User: Which surface of this GyrI-like domain-containing protein from Thomasclavelia ramosa does my 84-residue minibinder cover?

Target: MECLKYQDHQLHLQLKEIPEIYIAYVRQQGLADQAAFMRRFSELNTLCRKNNLEPIGNIMARYYDDYQQYDPDCADVEVSIQIDLNHEIGGVVRKEPGYLCVSALHYGPYRDEYKTYTLMMEWMKKNNLVMCGPALEYYLIDPIFTNDENEFVTELRIPVKSI

Starting binder: MSRRESKFEGSPELERLSREIESRIRSAGYSGSLELTEPLKRVAQRYLDSRGFESVDEMSDDDKDMVAKLVVIAILIGMYDNNQ

In silico complex, binder last:
């Protein structure tokens, strides 16, 4: 089933099916600011080069924190990118199963994402959907493309299931 | 390191910050109960402590928006845990 595209003007909020892919990944605890993400991305690029991996698409981030133990200076964040492979490489490439998610486009600075996540949560509540996996950010326009944070575009994904 | 050693724990400053964070999240459209629970205040407290703020009044609007983001992420994680 294709995604239902009933777009409001800014968010493109929709229910979306994400296919199974293989990803190269780097998961580490640390700051979640822009500099720390660029460091994680650099490590991911190095990992890909060392293993002769061919990336497809854009960088992603996943948040794994348990809120009862959450420390904003030691966030458990995984950065990843799809790889053109059909098999795993232990500690380097894993299979990411397909999933259903609520998807929204976030325009502008990352610090404003709470506004978009809040709208997604309210939409989930109205549609009897609950989160069933880590939130994921897919970076469409990021600091590699522009120094103007008002130009950033990020797809926010919340994996969901029906209540 | 002890996570209970904070100058902000139980303080009027933390209560004020928590109400302001709640206000920002509700202005974004949140309709759930976001009463100042210990886990959510803990996120705000850790942000203050980890950045070395001497008082809440030193925080910028950008800092407060970042705390709001961290709080919303904590709410999302709690929804996930409650449904497993």
């Amino acid at each position: 089933m294709e995604c239902l595209k009933y777009q409001d003007h800014q968010l493109h909020l929709q229910l979306k099916e994400i296919p199974e892919i293989y990803i190269a990944y780097v998961r580490q605890q640390g700051l979640a600011d822009q500099a720390a993400f660029m460091r994680r991305f650099s490590e991911l690029n190095t990992l890909c080069r060392k293993n002769n991996l061919e990336p497809i698409g854009n960088i992603m981030a996943r948040y794994y924190d348990d809120y009862q133990q959450y420390d904003p200076d030691c966030a458990d964040v995984e950065v990843s990118i799809q790889i053109d492979l059909n098999h795993e490489i232990g500690g380097v490439v894993r299979k990411e199963p397909g999933y259903l998610c609520v998807s929204a486009l976030h325009y502008g600075p990352y610090r404003d994402e709470y506004k978009t996540y809040t709208l997604m949560m309210e939409w989930m509540k109205k549609n009897n959907l609950v989160m069933c996996g880590p939130a994921l950010e897919y970076y469409l326009i990021d600091p590699i493309f522009t120094n103007d944070e008002n130009e950033f575009v990020t797809e926010l994904r919340i994996p969901v299931k029906s209540i | 390191m002890s996570r209970r050693e904070s100058k902000f724990e139980g303080s009027p400053e933390l209560e004020r910050l928590s109400r302001e964070i709640e206000s920002r999240i509700r202005s974004a459209g949140y309709s759930g109960s976001l009463e100042l629970t210990e886990p959510l205040k803990r996120v705000a407290q850790r942000y203050l402590d980890s950045r070395g703020f001497e008082s809440v009044d030193e925080m910028s609007d950008d800092d407060k928006d970042m705390v709001a983001k961290l709080v919303v992420i904590a709410i999302l994680i709690g929804m996930y845990d409650n449904n497993q």

Expert: It covers a target helix bearing Tyr114, Tyr117 and Met121, flanked by charged Arg111, Glu113 and Glu122, plus a neighbouring stretch around Tyr67 and Tyr70. The binder's third helix supplies most of the contact. All structures and outcomes here are model predictions, untested by experiment. Each mutant is built on and compared with the reference, the best binder so far.

User: Do p.Ser31Lys, p.Ser50Glu and p.Leu76Phe together weaken or strengthen binding?

Expert: They greatly weaken predicted binding, leaving no reliable pose. In the reference, loop residue Ser31 hydrogen-bonds to target Glu122, Ser50 in helix 2 grazes the target, and Leu76 in helix 3 nestles among target Tyr117, Met121, Met131 and Ile158. Phenylalanine might crowd that patch, but the effects can't be separated.

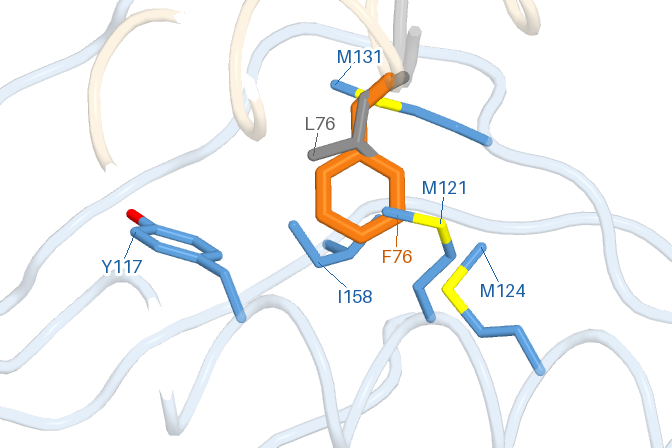
Binder p.Leu76Phe near target Tyr117, Met121 and Met131, with the old side chain gray, the new one orange and target residues blue. Throughout, dashed lines are the polar contacts of just the one model drawn; the text counts only contacts that most of the models share.

User: How does p.Ala68Trp compare with the reference?

Expert: It probably underperforms by a wide margin, with no dependable placement. Ala68, in helix 3, lies against target Tyr114, where I infer that a small nonpolar side chain fits and a bulky indole doesn't.

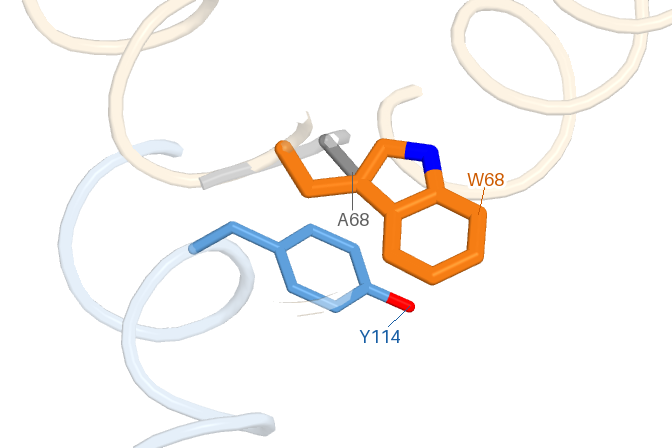
Binder p.Ala68Trp beside target Tyr114.

User: Does p.Ile73Tyr cost us anything?

Expert: Yes, much of the predicted binding is lost, and the pose becomes uncertain. Ile73, in helix 3, has no consistent target contact, so lost contacts don't explain this. The larger ring may disturb nearby packing.

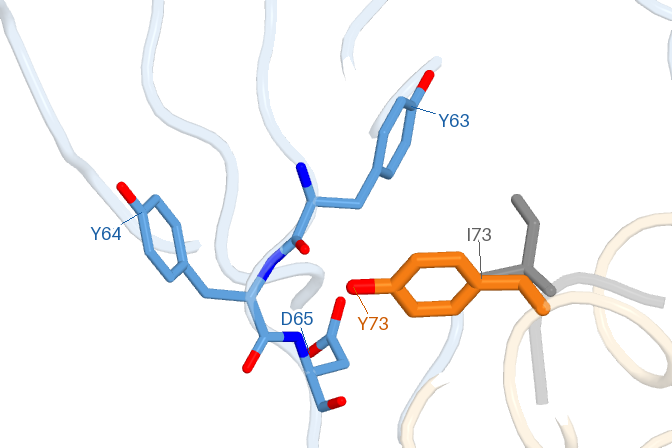
Binder p.Ile73Tyr overlaid on the reference pose, near target Tyr63, Tyr64 and Asp65.

User: Would you expect p.Gly29His, p.Asp65Ile and p.Ile77Asn to help engagement?

Expert: No, they should hinder it severely, and no convincing complex emerges. The binder's loop residue Gly29 only brushes the target. In helix 3, its Asp65 hydrogen-bonds to target Tyr114, which isoleucine's side chain cannot do, and its Ile77 rests on target Asp65, Asp66 and Tyr67, where asparagine offers less nonpolar surface. Any of these changes could matter.

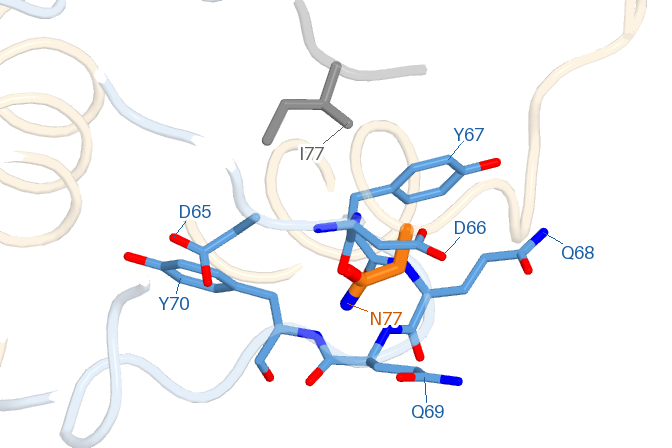
Binder p.Ile77Asn overlaid on the reference pose, near target Asp65, Asp66 and Tyr67.

User: Is the interaction likely to be reinforced by p.Ile25Leu, p.Lys69Glu and p.Ile73Val?

Expert: No, it is likely badly undermined, with no trustworthy pose. Lys69, in helix 3, forms a salt bridge with target Glu113, so glutamate could turn attraction into repulsion. Ile25 in helix 1 and Ile73 have little target contact, though their substitutions may also contribute.

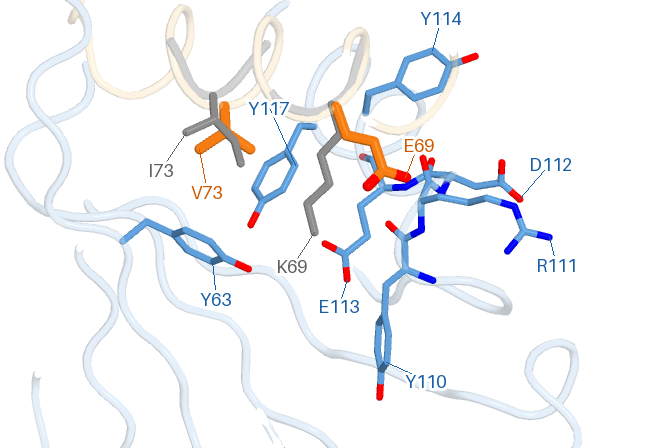
Binder p.Lys69Glu and p.Ile73Val overlaid on the reference pose, near target Glu113, Tyr114 and Tyr117.

User: Which direction does binding move with p.Arg46Met, p.Ala68Met and p.Tyr80Arg?

Expert: Sharply downward in the prediction, which finds no settled pose. Methionine cannot reproduce the hydrogen bond from Arg46, in helix 2, to target Tyr70's backbone. Ala68 again gains bulk, and helix 3 loses the Tyr80 ring covering target Met131, Cys132 and Gly133. The blame can't be apportioned.

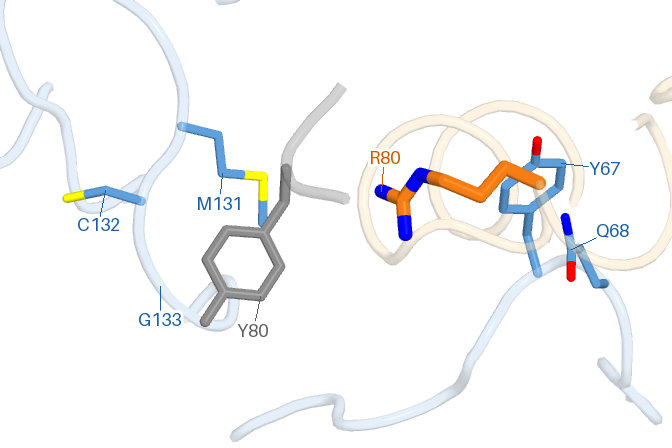
Binder p.Tyr80Arg overlaid on the reference pose, near target Met131, Cys132 and Gly133.

User: Do p.Met66Glu, p.Lys69Tyr and p.Asn82Glu weaken or strengthen binding?

Expert: They greatly strengthen predicted binding, and this mutant becomes the reference. All sit in helix 3. Tyr69 trades the salt bridge for hydrogen bonds to target Tyr63 and Glu137, while lying against Arg111, Glu113 and Tyr114. Glu66 leans on target Arg111, which methionine only skimmed, and Glu82 makes no lasting contact. Binder Arg46 also switches from target Tyr70's backbone to salt bridges with Asp71 and Asp73. Tyrosine's combination of ring and hydroxyl plausibly helps, but isn't isolated.

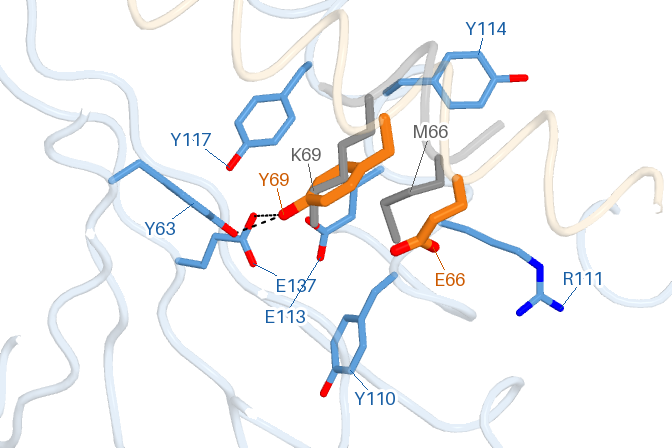
Binder p.Lys69Tyr and p.Met66Glu near target Tyr63, Arg111, Glu113 and Glu137.

User: How do p.Glu38Asp, p.Leu40Glu and p.Ile77Met compare with that reference?

Expert: They probably underperform it badly, and the binder docks differently. Positions 38 and 40, in helix 2, previously made no stable target contact, and Glu40 now just grazes target Arg49. Met77 abandons the target's Tyr67 and Tyr70 patch for Asn58, Ile59 and Phe145.

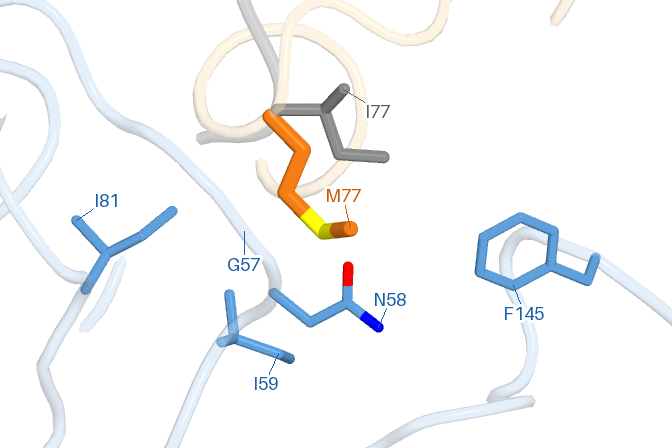
Binder p.Ile77Met near target Asn58, Ile59 and Phe145, with the old binder overlaid on the new pose.

User: Does p.Ile77Met alone cost us anything?

Expert: Yes, the predicted loss is again large. The binder relocates, with Met77 against target Asn58 and Ile59, so this mutation suffices to upset the pose. Isoleucine's compact, branched shape may suit the original patch better than flexible methionine.

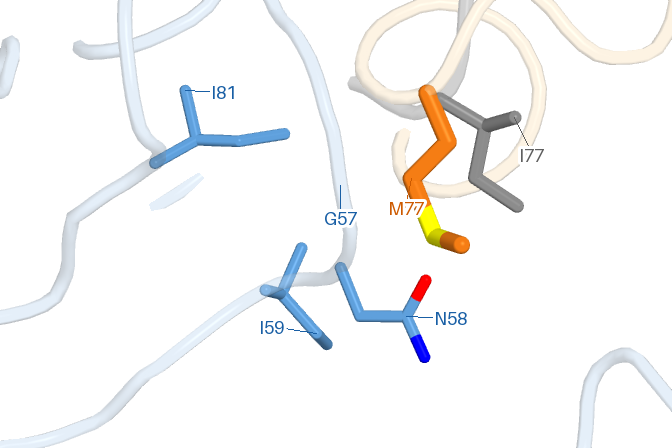
Binder p.Ile77Met near target Asn58 and Ile59, with the old binder overlaid on the new pose.

User: Would you expect p.Leu34Ser, p.Ala74Pro and p.Glu82Asn to help?

Expert: No, they should hinder engagement considerably. Loop position 34 and position 82 stay clear of the target. Ala74 touches target Tyr70, and proline reaches Asp65, Asp66 and Tyr67 as well, but binder Tyr69 loses its hydrogen bond to target Glu137. Proline may distort helix 3, although it isn't tested alone.

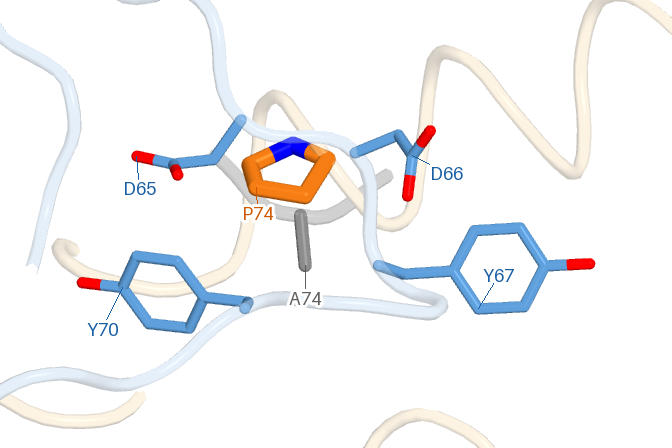
Binder p.Ala74Pro near target Asp65, Asp66, Tyr67 and Tyr70.

User: Is the interaction likely to be reinforced by p.Asp65Glu?

Expert: No, it is likely undermined substantially. The longer acid keeps the hydrogen bond to target Tyr114, stays near like-charged Asp112 and adds a salt bridge to Lys115, while binder Arg24 loses contact with Tyr114. These contacts don't readily explain so large a drop.

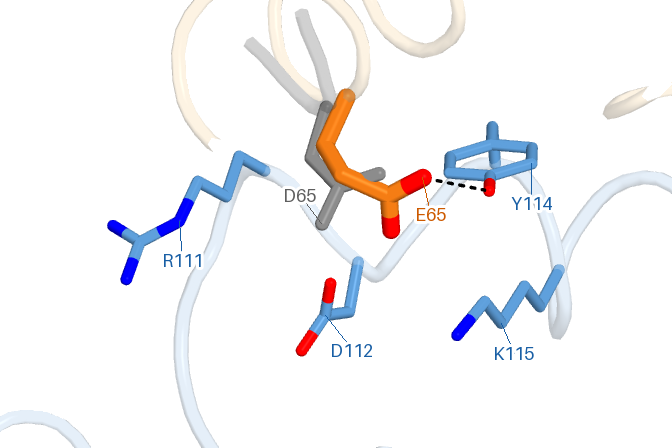
Binder p.Asp65Glu near target Arg111, Asp112, Tyr114 and Lys115.

User: Which direction does binding move with p.Leu70Phe and p.Asp81Gln?

Expert: Upward in the prediction, so both are carried forward. In helix 3, Phe70 keeps leucine's contact with target Pro72 and also reaches Ala32. Gln81 replaces an acid close to target Asp66 with a neutral amide that hydrogen-bonds to it, retaining the bond to Tyr67's backbone. Binder Arg42 also gains backbone hydrogen bonds to target Gln68 and Tyr70. Relieved repulsion and broader packing could both contribute.

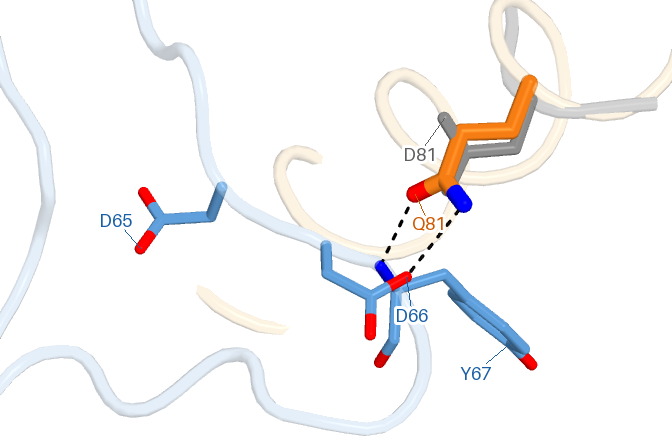
Binder p.Asp81Gln near target Asp65, Asp66 and Tyr67.

User: Does p.Leu40Glu alone weaken or strengthen binding?

Expert: It strengthens predicted binding and joins the reference. Leucine had no regular target contact, whereas glutamate lies against target Tyr67 and hydrogen-bonds to it. That seems to outweigh losses elsewhere, including binder Tyr30's contact with target Met121. Its earlier appearance alongside p.Ile77Met may have masked the benefit.

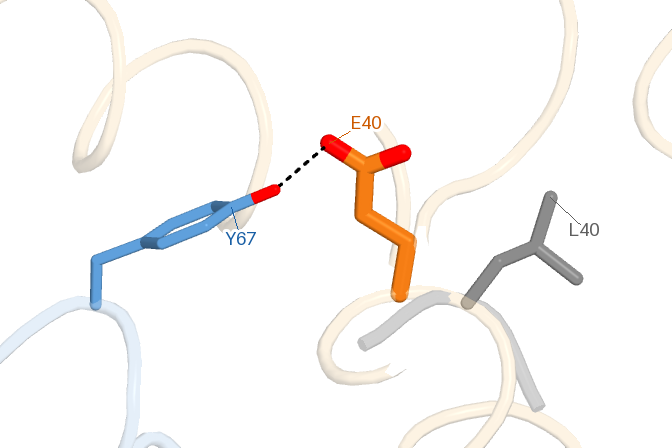
Binder p.Leu40Glu beside target Tyr67.

User: How do p.Thr37Asn, p.Tyr69Pro and p.Gly78Ser compare with the reference?

Expert: They probably fall far short, yielding no credible pose. The binder's loop residue Thr37 hydrogen-bonds to target Tyr67, which Gly78 in helix 3 merely brushes. Proline removes the Tyr69 hydroxyl that bonds to target Glu137 and may kink the helix, making it a suspect but not a proven cause.

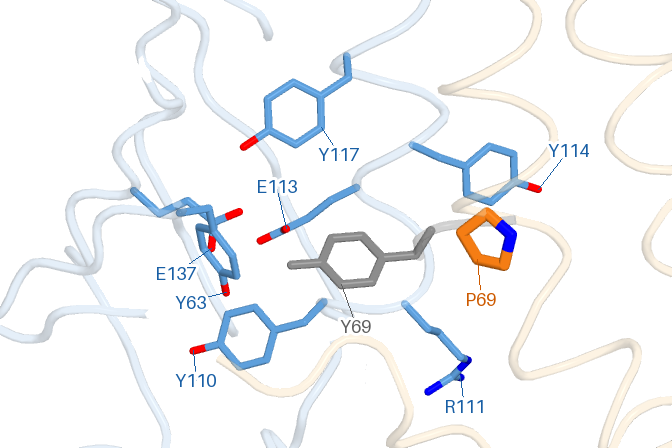
Binder p.Tyr69Pro near target Arg111, Glu113 and Glu137.

User: Does p.Pro39Asp cost us anything?

Expert: No, predicted binding holds about level, and the reference keeps proline. Both residues, in helix 2, touch target Tyr67. Aspartate also reaches Gln68, apparently to little effect.

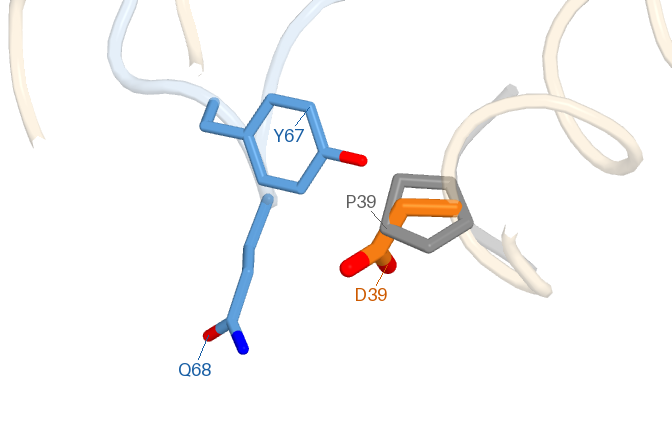
Binder p.Pro39Asp near target Tyr67 and Gln68.

User: Would you expect p.Ser31Gly to help?

Expert: No, it should hinder engagement severely, leaving no reliable placement. Ser31 bonds to target Glu122 through both backbone and side chain. Glycine removes the hydroxyl and may loosen the loop. The earlier lysine mutant also lacked that hydroxyl, consistent with its being an anchor.

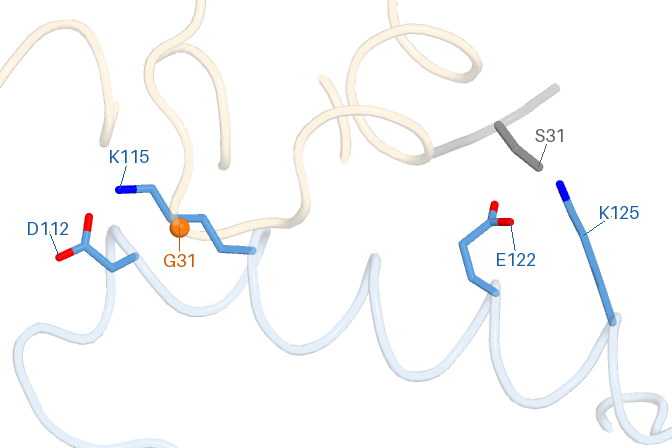
Binder p.Ser31Gly overlaid on the reference pose, near target Glu122 and Lys125.

User: Is the interaction likely to be reinforced by p.Ala68Ser and p.Gln81Arg?

Expert: No, it is likely heavily undermined, and the pose shifts. Ser68 loses alanine's contact with target Tyr114. Arginine might seem a natural partner for target Asp66, yet it gives up glutamine's hydrogen bonds there and at Tyr67, only skimming Asn58 and Phe145. Either mutation could drive the shift.

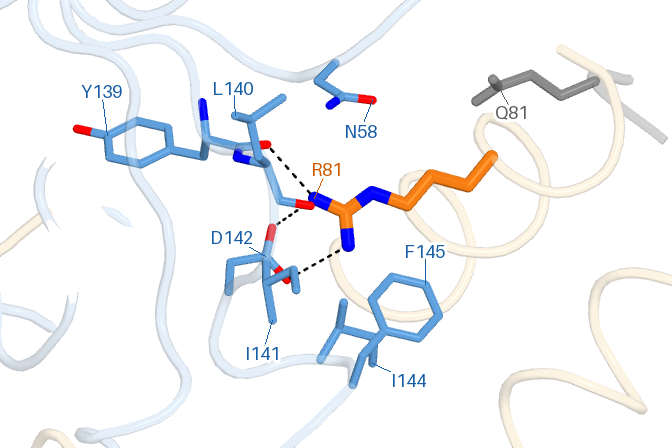
Binder p.Gln81Arg near target Asn58 and Phe145, with the old binder overlaid on the new pose.

User: Which design comes out best, and what does this target want?

Expert: The best carries p.Leu40Glu, p.Met66Glu, p.Lys69Tyr, p.Leu70Phe, p.Asp81Gln and p.Asn82Glu. It is predicted to bind far better than the start, with a confidently modelled interface.

Final binder: MSRRESKFEGSPELERLSREIESRIRSAGYSGSLELTEPEKRVAQRYLDSRGFESVDEMSDDDKDEVAYFVVIAILIGMYQENQ

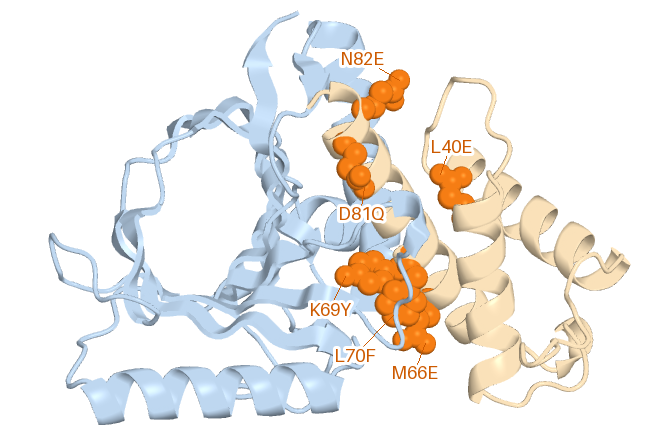
The final complex, with the target pale blue, the binder pale orange and side chains that differ from the start as orange spheres.

The predictions favor a closely fitted, largely nonpolar face on helix 3: small Ala68 against target Tyr114, Leu76 against Tyr117 and Met121, branched Ile77 against Tyr67 and Tyr70, and aromatic Tyr80 over Met131.

Around that face, they favor well-placed hydrogen bonds: binder Ser31 to target Glu122, Glu40 to Tyr67, and the short acid Asp65 to Tyr114. They also favor Tyr69 reaching target Glu137, Glu66 near Arg111, Phe70 on Pro72 and neutral Gln81 beside Asp66, though these gains come only in combinations. Binder position 39 tolerates proline or aspartate.

The predictions argue against bulk at binder positions 68 and 73, methionine at 77, glutamate at 65, removing the hydroxyl at 31 and, less certainly, proline within helix 3.